Nanobody variants against a Nudix hydrolase domain-containing protein

The nanobody covers a surface formed mainly by the C-terminal part of its target, a Nudix hydrolase domain-containing protein. An acidic loop with interspersed leucines lies beside a short helix and the largely hydrophobic stretch that follows it. All structures and outcomes here are computed, so experiments could show different effects on binding.

Target sequence: MSKEVRVGVAAVILREGRVLLGERIGSHGANTWATPGGHLELGESIEQCATRETLEETGLTVDSFEKLTFTNDIFAKEGKHYVTLFVVATCLNGEPEVTEPHKCKQWKWFELDELPEPLFLPLTNLLKDSVSLSAFI

Starting nanobody: QLQLVESGGGLVQAGGSMRLSCAASGTGPIISMGWHRQAPGKQRELVAKIVFILGKYDDSVKGRFTISRDNTKNTVYLQMNSLKVEDTAVYYCAAKLVGNMRETYWGQGTQVTVSS

Folding the sequences together gives this model.
Amino acid sequence: MSKEVRVGVAAVILREGRVLLGERIGSHGANTWATPGGHLELGESIEQCATRETLEETGLTVDSFEKLTFTNDIFAKEGKHYVTLFVVATCLNGEPEVTEPHKCKQWKWFELDELPEPLFLPLTNLLKDSVSLSAFI
Amino acid sequence: QLQLVESGGGLVQAGGSMRLSCAASGTGPIISMGWHRQAPGKQRELVAKIVFILGKYDDSVKGRFTISRDNTKNTVYLQMNSLKVEDTAVYYCAAKLVGNMRETYWGQGTQVTVSS
Repeated sequence: MSKEVRVGVAAVILREGRVLLGERIGSHGANTWATPGGHLELGESIEQCATRETLEETGLTVDSFEKLTFTNDIFAKEGKHYVTLFVVATCLNGEPEVTEPHKCKQWKWFELDELPEPLFLPLTNLLKDSVSLSAFI
Repeated sequence: QLQLVESGGGLVQAGGSMRLSCAASGTGPIISMGWHRQAPGKQRELVAKIVFILGKYDDSVKGRFTISRDNTKNTVYLQMNSLKVEDTAVYYCAAKLVGNMRETYWGQGTQVTVSS
């Protein structure tokens, strides 16, 4: 197990009832589909992190993120542990580009109830928790 | 397995309002719940659904119908306002599970009749 727990930020980007997912490569959760995202850096807000990572990874400018929820994500095989902070925004314009081809193969829009498999662990946990969360909100 | 039970249908005059309910029982987290309708001689068509955190509506009902979820149970509601004769149909509750999004579960349907 890692010596530290890290904080990640995941950007749930919506367009006309679809969500933006990318196919991960080269790190934990390789060959799974995930939202844009990355590590929360010292001194930045959660929303700033989501905006920065989205721009860096897709070329999209999105600055309307709102806090959604969080997950506790243990990557036992890789010896990593993240708390992942999810934020959500709508992006009506622009097409994502693969700006970091060593980390992502492609970006695609998916219907939220027709997602690709396999999903990155935090996203799987988000979906399971969202059913529980809806019982309270 | 997921079982869906609709209620709230019936007869209403044009311009009136009606609220449909659908309660889900069974196992597994539900990714989407919603409503389809089938008018006489037509195919079953989407009316509205909630998928994760997003509501989607057919264009013919936007501004008149509102879909919502009860935060304390697996129950979805369809508030139908400014009803038109064209809204007359059997309304079916539909749901999908997180772990099996290729399968749609259906209720038995409830008749909504809008009289002029």

Numbering is sequential along each chain. At the start, binder Ser32, Lys49, Lys56 and Lys96 make polar contacts with the acidic loop, at target Glu111, Asp113 and Glu114. Binder Val51, Leu54 and Met101 lie against the loop's leucines, while Phe52 and Val98 meet the helix.

Trial 1 combines I31V in CDR1 with V51L in CDR2. Binder Ile31 grazes target Leu112, Asp113 and Leu127, and Val51 rests against Leu112 and Asp113. The pair is a predicted loss, with no reliable bound pose. Leucine may crowd the loop, but the two effects cannot be separated.

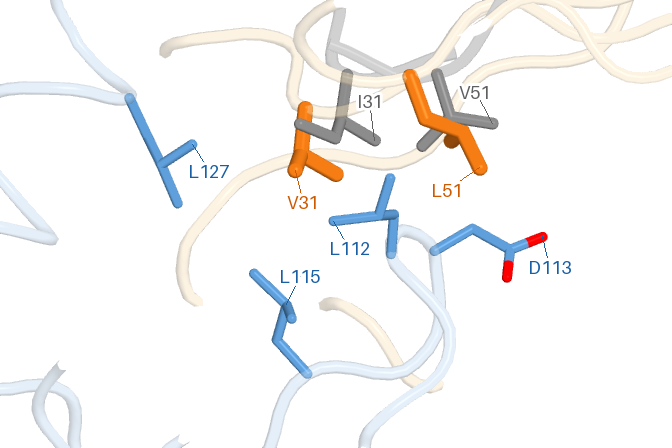
I31V and V51L near target Leu112, Asp113, Leu115 and Leu127, with old side chains gray, new ones orange and target residues blue. In every panel, a dashed line is a polar contact in that particular model; only those that persist from model to model count as bonds in the text.

Trial 2 makes M101L in CDR3, where methionine lies against target Asp113 and Leu115. The variant underperforms in silico and cannot be placed with confidence. A branched side chain may fit this spot less well than flexible methionine.

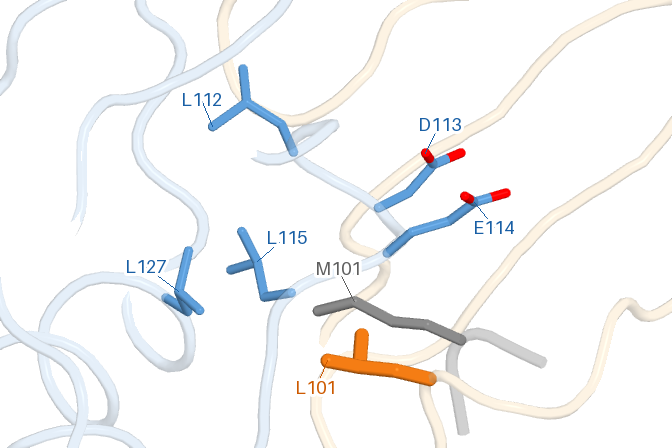
M101L beside target Asp113, Leu115 and their neighbours.

Trial 3, V51K, replaces the valine that contacts target Leu112 and Asp113. It is expected to hurt. No dependable complex emerges, but the position probably suits a compact hydrophobic residue despite the acids nearby.

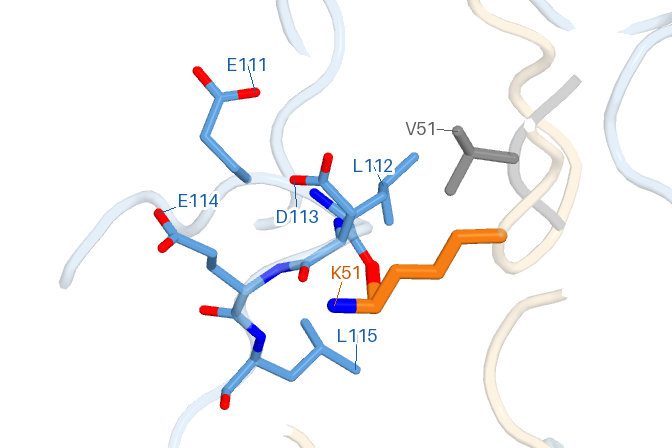
V51K beside the target loop from Glu111 to Leu115.

Trial 4 makes I53L in CDR2, where isoleucine just reaches target Leu68. The mutation is predicted to be tolerated, with no advantage, and is not kept. Leucine brushes target Ile137 instead, and binder Lys56 comes near the like-charged target Arg18. One marginal contact seems to substitute for another.

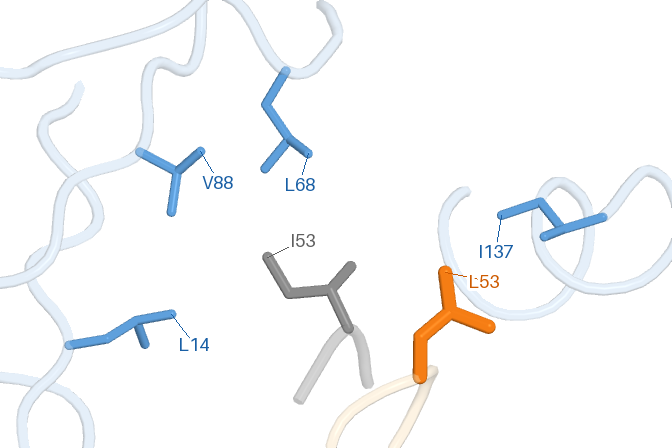
I53L with target Leu14, Leu68, Val88 and Ile137.

Trial 5, V98L, enlarges the CDR3 residue resting on target Leu127. The result is a predicted loss, and the pose becomes uncertain. There may be too little room against the helix for the longer side chain.

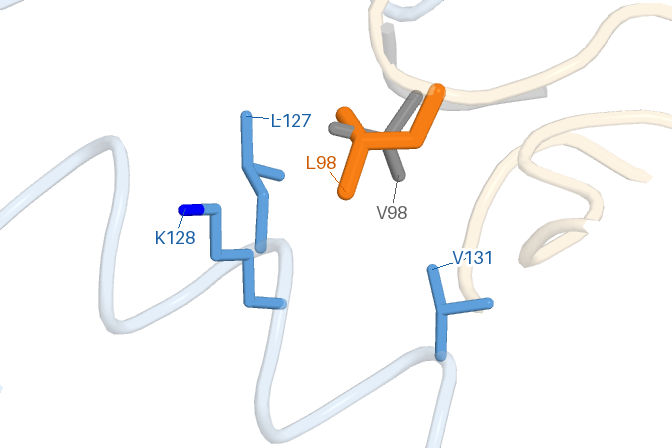
V98L with target Leu127, Lys128 and Val131.

Trial 6 makes K56N in CDR2, where lysine touches target Gly17 and forms a salt bridge with Glu111. This is predicted to be damaging, and no reliable pose results. Short, neutral asparagine cannot supply that ion pair, which is the likely cost.

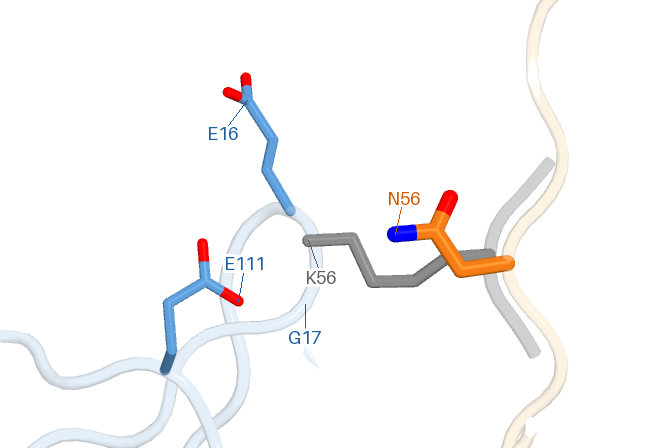
K56N with target Glu16, Gly17 and Glu111.

Trial 7 pairs P29N and I31P in CDR1. Binder Pro29 sits against target Val131, and Ile31 lightly touches Leu112, Asp113 and Leu127. The variant underperforms in silico and lacks a convincing pose. Moving a backbone-restricting proline could reshape CDR1, though either mutation might be responsible.

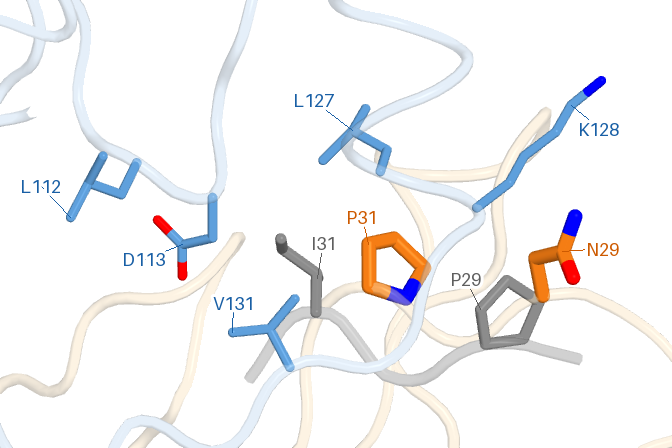
P29N and I31P with target Leu112, Asp113, Leu127, Lys128 and Val131.

Trial 8 combines V51R and F52V. Binder Val51 contacts target Leu112 and Asp113, while Phe52 lies against Leu68, Leu126 and Ser130. Together the mutations are expected to hurt, and the binding geometry is unresolved. Both a bulky charge at position 51 and removal of the aromatic ring are plausible causes.

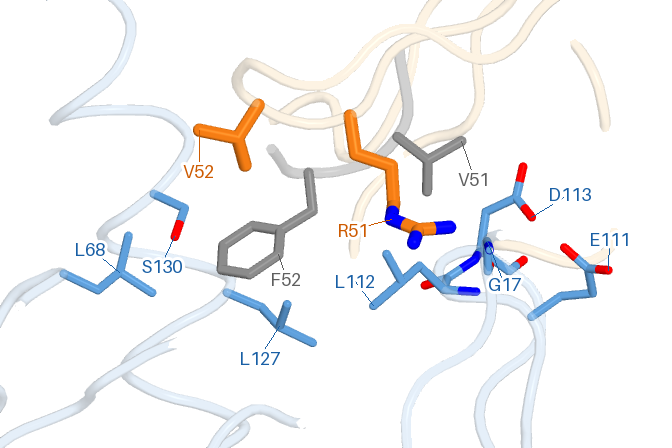
V51R and F52V laid onto the earlier design's pose, near target Leu68, Leu112, Asp113 and Ser130.

Trial 9 joins I53M with K96R in CDR3. Binder Ile53 grazes target Leu68, and Lys96 lies against Asp113 while pairing with Glu114. The outcome is a predicted loss, without a trustworthy pose. Arginine keeps the charge, so its shape may matter, but methionine could equally be the cause.

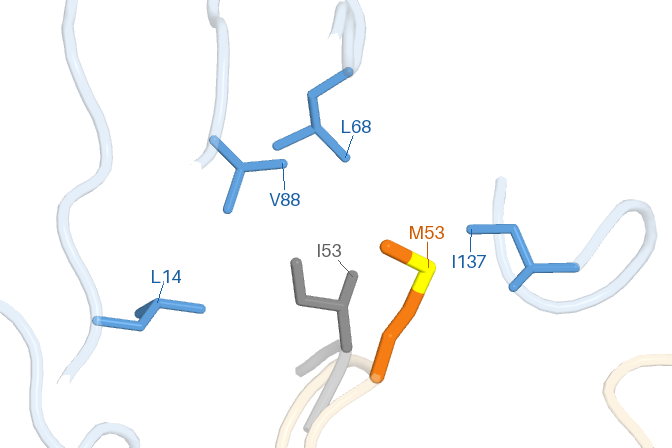
I53M with target Leu14, Leu68, Val88 and Ile137.

Trial 10 makes I30Y in CDR1, still on the starting design, where isoleucine only skims target Val131. It brings a large predicted gain and becomes the best design so far. Tyrosine has no stable target contact, but the pose shifts: binder Pro29 moves from target Val131 to Lys128, and binder Ile53 settles against Phe136. The benefit appears indirect, perhaps through the conformation of CDR1.

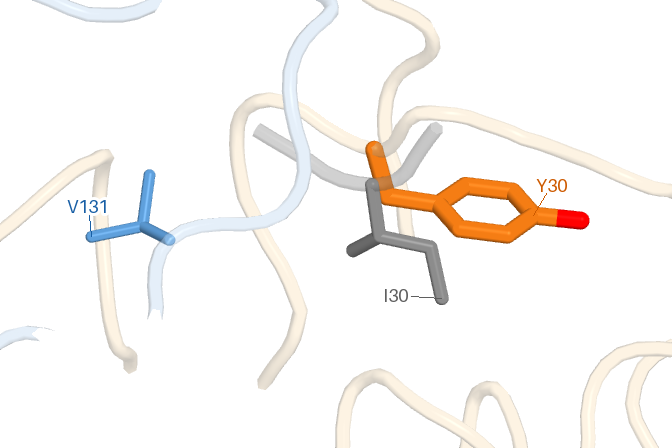
I30Y with target Val131.

Trial 11 adds E103N to the Tyr30 design, at a CDR3 position with no persistent target contact. It underperforms in silico and is dropped. Asparagine makes no lasting contact either, and binder Lys96 gains a salt bridge with target Asp113. The contacts do not explain the loss.

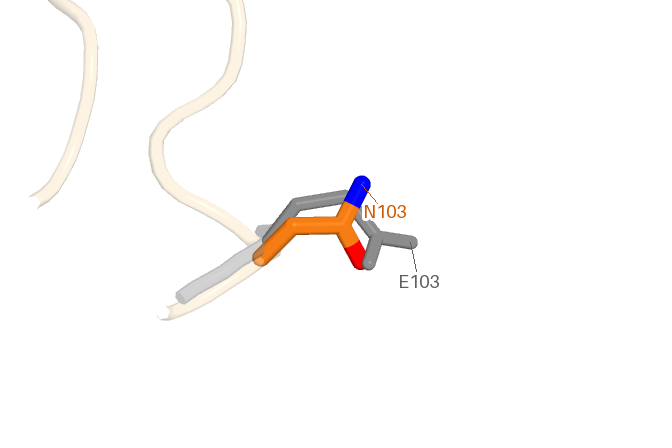
E103N, with no target residue close enough to draw.

Trial 12, G99D, replaces a CDR3 glycine that brushes target Glu117. The mutation is predicted to be advantageous and is carried forward with I30Y. Aspartate forms a salt bridge with target Lys128, so the gain probably comes from matching this positive charge on the helix.

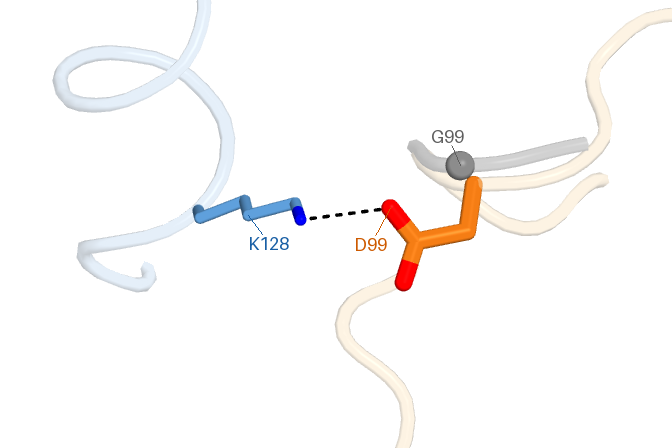
G99D with target Lys128.

Trial 13 makes P29M, where proline now rests on target Lys128. A large predicted loss follows. Methionine touches both Lys128 and Val131, but binder Asp99 loses its salt bridge with Lys128, and binder Leu54 loses a contact with target Leu14. Disturbing these interactions may outweigh the added packing.

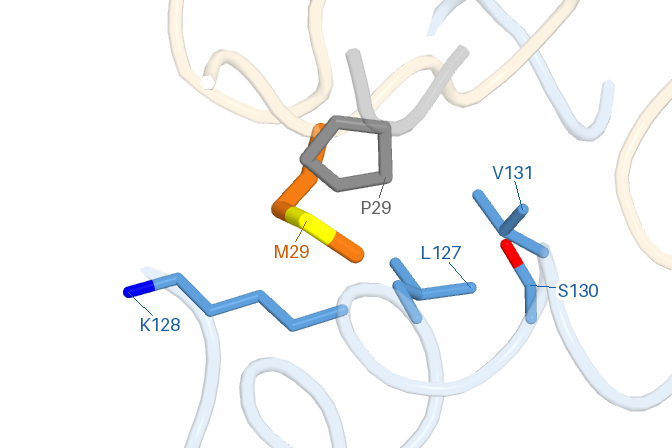
P29M with target Leu127, Lys128, Ser130 and Val131.

Trial 14, K49N, changes the CDR2 lysine that forms a salt bridge with target Asp113. It is predicted to be severely damaging, leaving no reliable pose. The likely reason is that an aspartate central to the interface loses its countercharge.

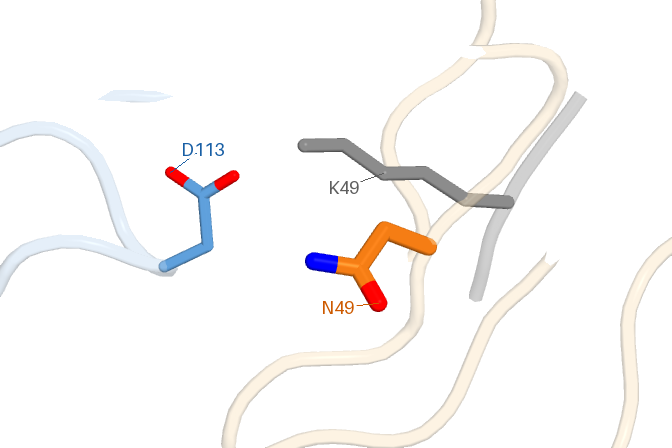
K49N with target Asp113.

Trial 15 makes K49H at the same partner of target Asp113. This variant also underperforms by a wide margin in silico, and its placement is uncertain. Histidine is shorter than lysine and mostly neutral, so both replacements suggest a need for positive charge with enough reach.

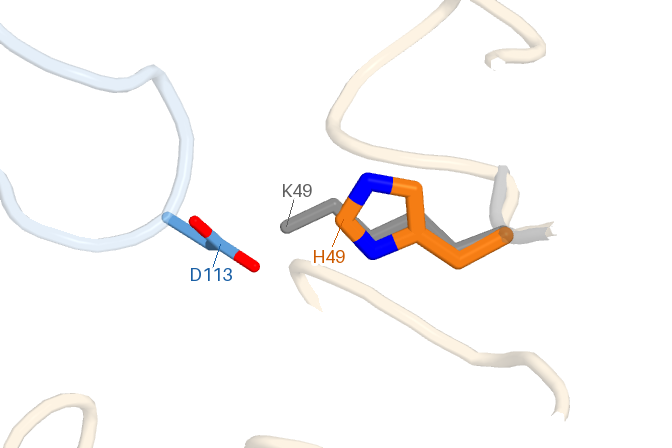
K49H laid onto the earlier design's pose, with target Asp113.

Trial 16 combines L54V and G55I in CDR2. Binder Leu54 contacts target Leu14, Gly17 and Leu112, while Gly55 just reaches Phe136. The pair outperforms the best design so far in silico, and both mutations are kept. Valine retains only the Leu112 contact, and isoleucine rests on target Ala135. Binder Phe52 and Lys56 also regain contacts with target Ser130 and Gly17, respectively. The loop may sit more snugly, but neither mutation can be credited alone.

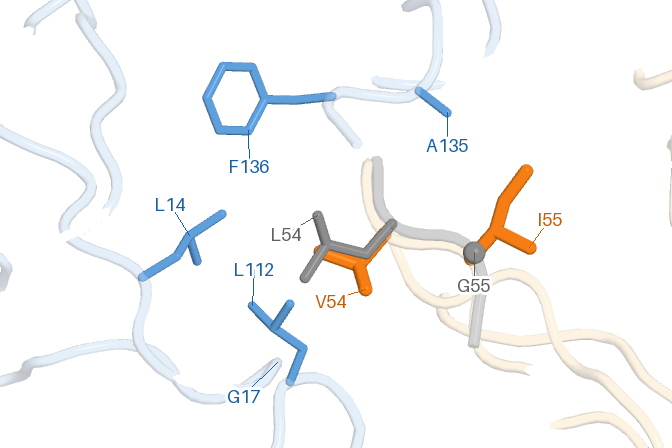
L54V and G55I with target Leu14, Gly17, Leu112, Ala135 and Phe136.

Trial 17 makes P29Q in this updated design, replacing the proline against target Lys128. It is predicted to be about neutral, so proline stays. Glutamine hydrogen-bonds to the Lys128 backbone and touches Lys128 and Val131, while binder Phe52 and Val54 pick up target Leu112 and Gly17, respectively. Unlike the methionine variant, this one keeps the Asp99 salt bridge, which may explain the tolerance, although the two backgrounds differ.

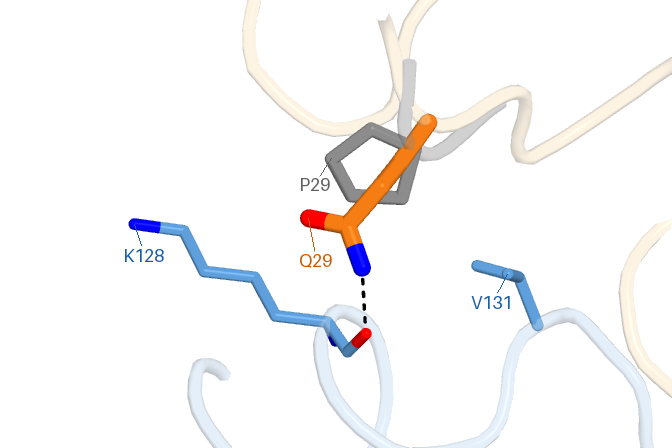
P29Q with target Lys128 and Val131.

Trial 18, I31R, replaces an isoleucine that now lies against target Asp113. It is expected to hurt badly. Arginine still touches Asp113, but binder Ser32 loses its hydrogen bond to that residue, Lys96 its salt bridge with target Glu114, and Met101 its contact with target Leu115. The long, charged side chain probably unsettles its neighbours around the acidic loop.

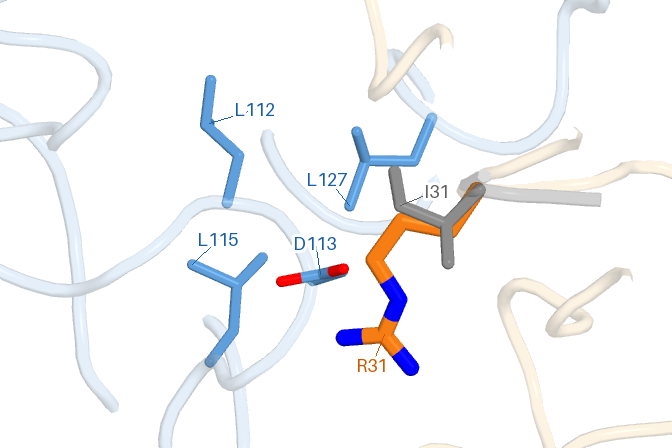
I31R with target Leu112, Asp113, Leu115 and Leu127.

The best design overall comes from trial 16 and carries I30Y, L54V, G55I and G99D. It far outperforms the start in silico, and its interface is predicted with confidence.

Final nanobody: QLQLVESGGGLVQAGGSMRLSCAASGTGPYISMGWHRQAPGKQRELVAKIVFIVIKYDDSVKGRFTISRDNTKNTVYLQMNSLKVEDTAVYYCAAKLVDNMRETYWGQGTQVTVSS

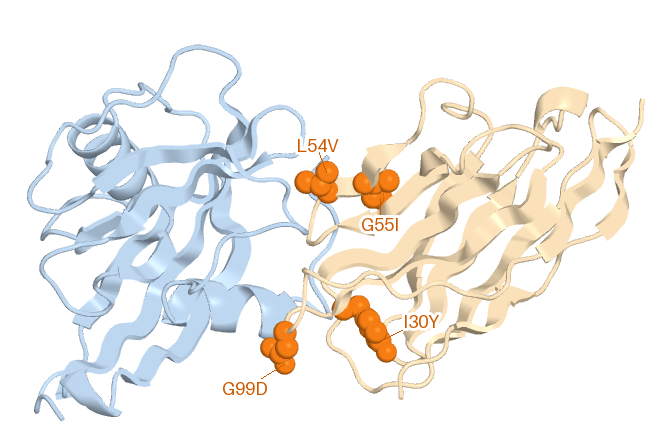
The whole final complex, with the target pale blue, the binder pale orange and side chains that differ from the start as orange spheres.

The predictions favor a binder whose charges are matched position by position. Binder Lys49, Lys56 and Lys96 pair with target Asp113, Glu111 and Glu114, respectively, and replacing Lys49 carries a particularly large predicted cost. Small, polar Ser32 on the binder hydrogen-bonds to target Asp113, and an aspartate at binder position 99 complements target Lys128.

Around these charges, the predictions favor closely fitted hydrophobic side chains. Binder Ile31, Val51, Val54 and Met101 cover the target loop from Leu112 to Leu115, while aromatic Phe52 and compact Val98 meet the helix. Binder Ile53 contacts target Leu68, Leu133 and Phe136, with a backbone hydrogen bond to Phe136, and binder Ile55 covers Ala135. Tyrosine is favored at binder position 30 despite lacking a steady contact, and position 29 accepts proline or glutamine.

The predictions argue against adding long positive side chains at binder positions 31 or 51 simply because the target is acidic. They also disfavor neutralizing binder Lys49, Lys56 or Glu103, placing leucine at 98 or 101, and placing methionine at 29. An added contact is not expected to help when it costs the existing salt bridges.